# Nanobody designs against Cohaesibacter 6-phosphogluconolactonase

The target is 6-phosphogluconolactonase from Cohaesibacter.

Target sequence: MTETRVYPDRGSLAAGLAEQVAAELNKAIRKRGRATLAVPGGETPRAFLSELSLQNVEWDCVSVILTDEHFVPEASGHSNGRQVRTLLLQNLAAEAQFHPFYHEVSEPEDALPLIATDLHEILPIDVCILGMGTDTRVAALLPNSDQLEEALGLWAPTVMVVRDHEDGEPRFTLTAPVLERARKAHVLIVGEEKKVTLREAQKVGLVEDAPVRVILNRARATTIHYAD

Starting nanobody, numbered sequentially: QVQLVESGGGLVQPGGSLRLSCAASGIIYSIPIAGWYRQAPGKQRELVARSGKILPPTYADSVKGRFTISRDNDKSTVYLQMNSLKPEDTAVYYCNIGYRVYPGGPFRDSWGQGTQVTVSS

All statements about binding here rest on computed assessments of predicted structures, with nothing measured.

## The CDR2 loop and its neighbors

The first design combines G52D and P56K in CDR2 with R100Y in CDR3, and it ranks far lower than the starting nanobody. Originally, binder R100 hydrogen bonds to the backbone of target D60, while binder G52 and P56 graze target E58 and R30, respectively. The variant cannot be placed reliably on the target. Losing the arginine or putting an acid beside target E58 could hurt, but the effects cannot be separated.

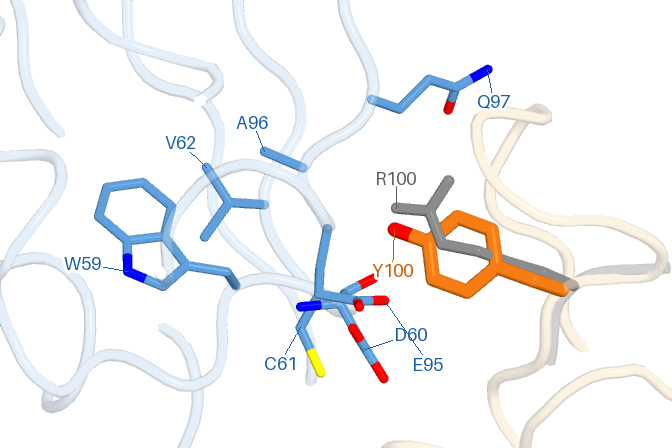
R100Y laid onto the earlier pose near target D60, C61, E95 and Q97, with the old side chain gray, the new one orange and target residues blue. Each close-up shows one of several predicted models, with close polar atoms joined by dashes; only those that persist from model to model count as bonds in the text.

With P57D alone, predicted binding is much stronger, and this design becomes the current lead. Neither proline nor aspartate at this CDR2 position keeps a stable contact with the target, although binder R50 gains a hydrogen bond to the backbone of target I29. Replacing a rigid proline may let the loop settle differently, but the contacts do not explain so large a gain.

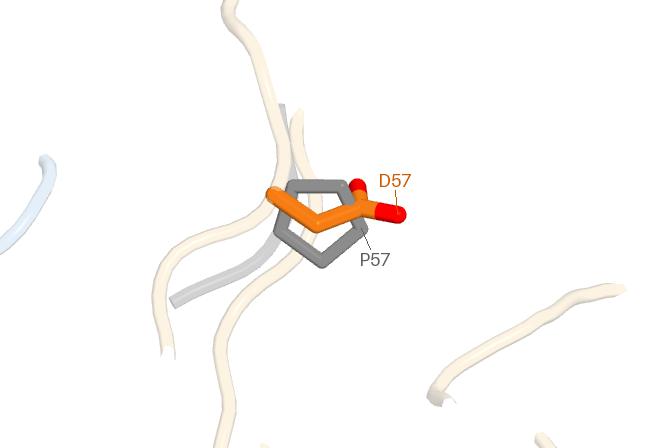
P57D, with no target residue close enough to be drawn.

L55E, also in CDR2, is expected to give a much weaker binder than the current lead. The leucine rests against target N26 and E58 and uses its backbone to hydrogen bond with E58. With glutamate, no dependable binding arrangement emerges. In this version of the interface, position 55 lies close to target E58, so an added negative charge may be repelled.

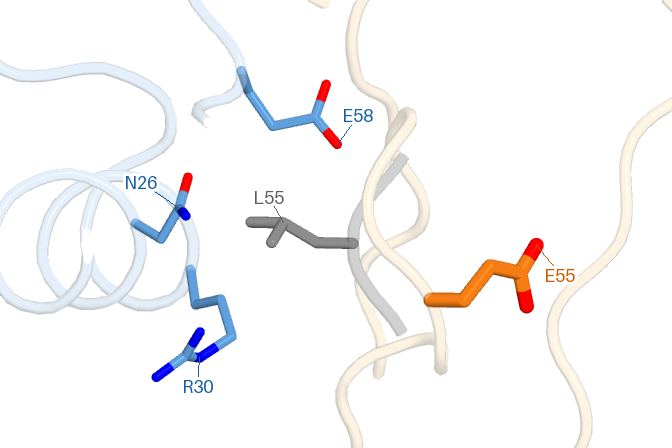
L55E beside target N26, R30 and E58.

A design carrying P32N in CDR1 with R50D and G52N in CDR2 ranks far lower. In the current lead, binder P32 lies against target D60 and binder G52 skims target E58. Binder R50 hydrogen bonds to the backbone of target I29 and R30 and touches target R30 and G33. The variant's placement is uncertain. A short aspartate could not donate those hydrogen bonds, though the other substitutions may share the blame.

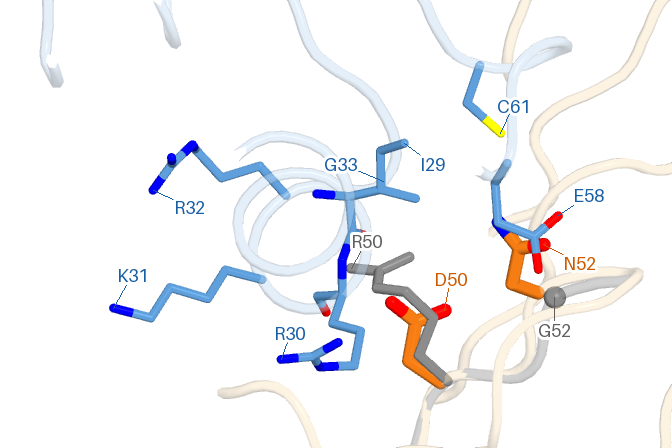
R50D and G52N laid onto the earlier pose, with target I29 through G33, E58 and C61.

## CDR1 and target D60

Predicted binding is stronger with S30R, which joins P57D in the current lead. The serine has no lasting contact with the target, whereas the new binder R30 forms salt bridges with target D60 and E95. Binder R100 also bridges to these acids, giving up its hydrogen bond to the D60 backbone, and binder P32 gains contact with target C61. The likely benefit is a long, positive side chain reaching an acidic patch that serine cannot.

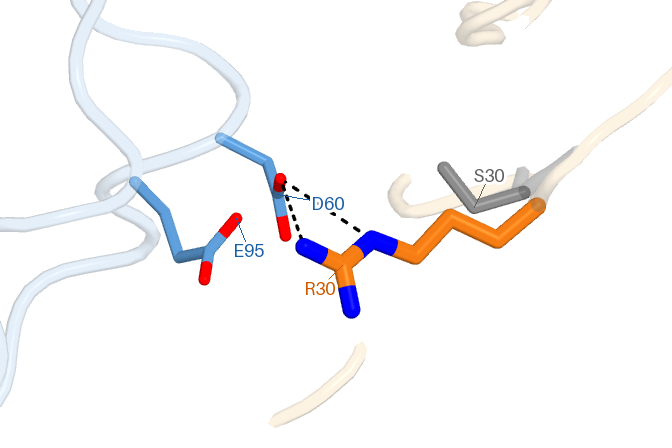
S30R with target D60 and E95.

The nearby substitution P32K ranks lower than the current lead. The proline sits against target D60 and C61; lysine keeps only the D60 contact and adds a salt bridge to it. Binder F107 also comes to touch target D60. However, binder R30 loses its salt bridges to target D60 and E95, and binder R50 loses contact with target G33. The lysine appears to compete with the arginine for the same patch, so its new salt bridge comes at a net cost.

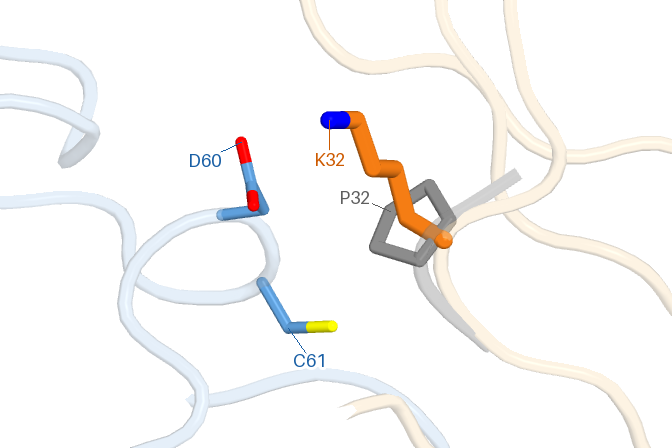
P32K with target D60 and C61.

## The surface facing target I29 through G33

Together, I33Q, R50F and L55E are expected to make a stronger binder, and all three pass into the current lead. In CDR1, binder I33 touches target I29, G33 and C61; glutamine lets go of I29, keeps the others and hydrogen bonds to the G33 backbone. At binder position 50, arginine's hydrogen bonds to the target backbone give way to an aromatic ring lying against target I29, R30 and E58. Elsewhere, framework Y37 of the binder gains a hydrogen bond to the backbone of target R30 and a contact with target K31, while binder T58 meets target R30.

Binder E55 has no stable target contact, giving up the leucine's contacts with target N26, R30 and E58, including the backbone hydrogen bond. L55E ranks far lower when made alone in an earlier lead, so its effect seems to depend on context: the rearranged interface may keep the glutamate clear of target E58. No single substitution can be credited with the gain.

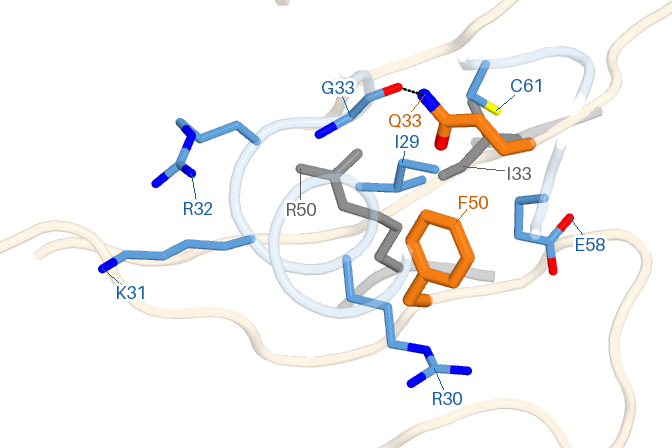
R50F and I33Q with target I29 through G33, E58 and C61.

## Binder positions 50 and 54, with CDR3

I54L leaves predicted binding about the same, and the current lead keeps isoleucine. Both residues nestle against target N56, V57 and E58 and make a backbone hydrogen bond to E58. This target loop seems to accept either shape of a similarly sized hydrophobic side chain.

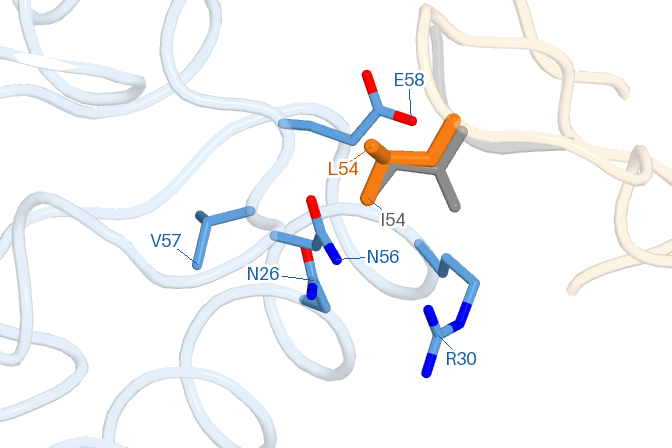
I54L with target N26, R30, N56, V57 and E58.

At the same position, I54K makes predicted binding much weaker. Isoleucine's fit against target N56 through E58 gives way to a complex with no well-defined arrangement. Although target E58 might seem a good partner for lysine, the result suggests that compact nonpolar contact matters more here than an opposite charge.

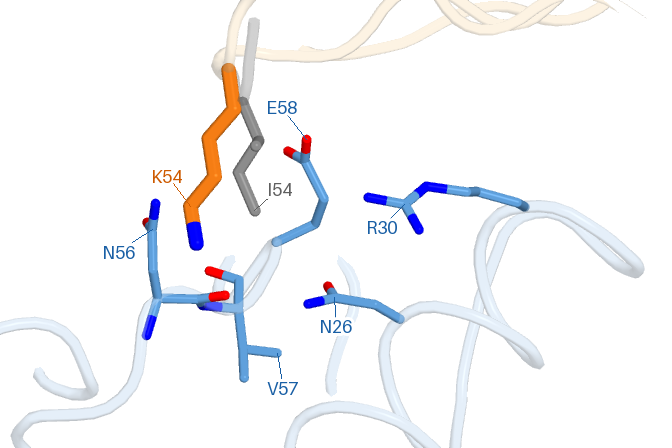
I54K laid onto the earlier pose near target N56, V57 and E58.

Combining I54Q with the CDR3 substitutions N96Y and P106T gives a design that ranks far lower. In the current lead, binder N96 only brushes target G33, and binder P106 does the same at target Q97. The variant has no trustworthy placement for comparison. A polar residue replacing I54 against the target loop is a plausible cause, but the bulky tyrosine or the lost proline could also disturb CDR3.

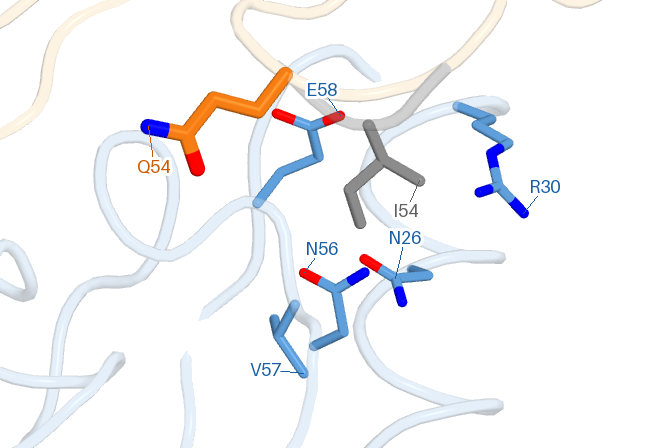
I54Q laid onto the earlier pose near target N56, V57 and E58.

The design with G52R, I54S and F107V is expected to be a much weaker binder. Before the change, binder G52 lightly touches target E58, and binder I54 lies along the same target loop. Binder F107 spreads across target R34, D60, C61 and Q97, with a backbone hydrogen bond to Q97. No reliable complex is predicted afterward. Serine and valine each offer less nonpolar surface, and arginine may crowd the glycine's site, so any of them could contribute.

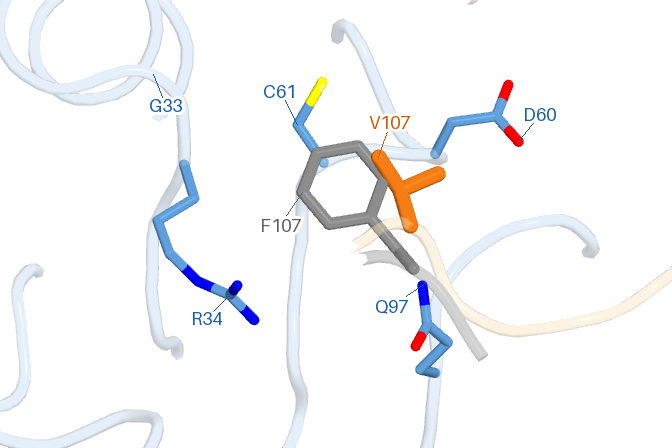
F107V laid onto the earlier pose with target G33, R34, D60, C61 and Q97.

F50W on its own ranks far lower than the current lead. Tryptophan touches target I29, R30 and E58, just as phenylalanine does. Binder I54 loses contact with target V57, while binder E55 gains a contact with target N26 and a backbone hydrogen bond to target E58. The larger ring may shift CDR2 and bring the glutamates together, but the contacts alone do not account for the size of the drop.

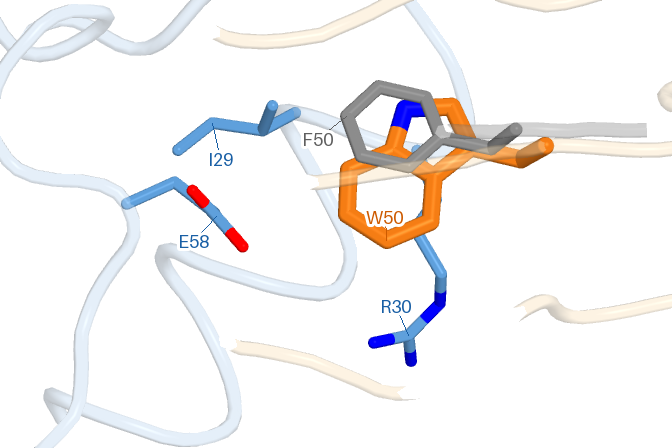
F50W with target I29, R30 and E58.

With F50I, I54V and F107M together, predicted binding is much weaker. These substitutions remove the rings that lie against target I29 and R30 and against target R34 and C61, and they shorten the side chain facing target V57. The variant's position on the target is unresolved. Every replacement is still hydrophobic, which suggests that size and shape matter at one or more of these sites.

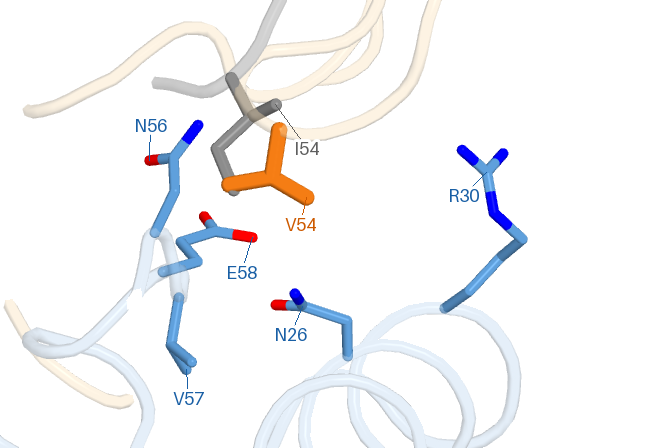
I54V with target N26, R30, N56, V57 and E58.

A design combining F50I, I54K and N96G ranks far lower. It alters the binder residues that meet target I29 and R30, the target N56 to E58 loop and, marginally, target G33, and its own contacts cannot be assigned with confidence. I54K causes a large drop alone and may be enough here, so the result says little about F50I or N96G.

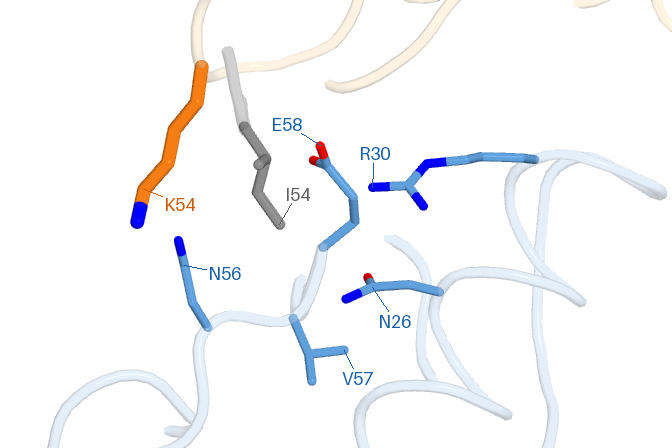
I54K laid onto the earlier pose with target N26, R30 and N56 through E58.

## The whole interface

The best design overall carries S30R, I33Q, R50F, L55E and P57D. It ranks far higher than the starting nanobody, and its interface is predicted with confidence.

Final sequence: QVQLVESGGGLVQPGGSLRLSCAASGIIYRIPQAGWYRQAPGKQRELVAFSGKIEPDTYADSVKGRFTISRDNDKSTVYLQMNSLKPEDTAVYYCNIGYRVYPGGPFRDSWGQGTQVTVSS

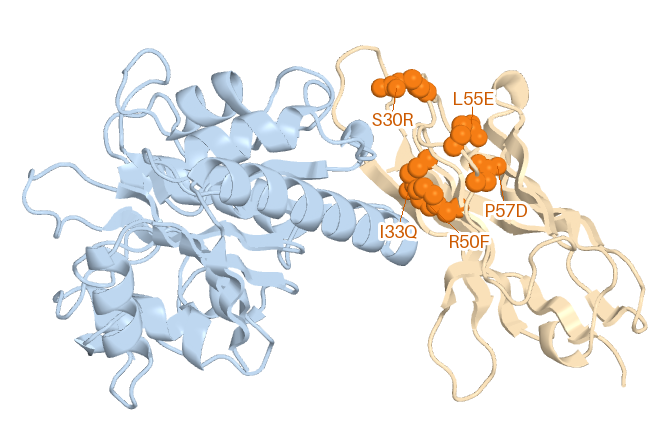
The whole final complex, with the target pale blue, the binder pale orange and the side chains that differ from the start as orange spheres.

The predictions favor arginines at binder positions 30 and 100, facing target D60 and E95. They also favor phenylalanine at 50 against target I29, R30 and E58, and isoleucine or leucine at 54 against target N56 through E58. Binder F107 makes broad contact and is worth keeping, although it is never varied alone. Further support comes from binder Q33 and Y37, which hydrogen bond to the target backbone, from the backbone of binder K53 at target E58, and from a salt bridge between binder D109 and target R34. Aspartate is strongly preferred to proline at binder position 57, apparently for an indirect reason.

The predictions disfavor lysine at binder position 54, tryptophan at 50, and lysine at 32 when binder R30 already engages target D60. Glutamate at 55 calls for caution, since it is tolerated here only alongside binder Q33 and F50, where it makes no lasting contact with the target.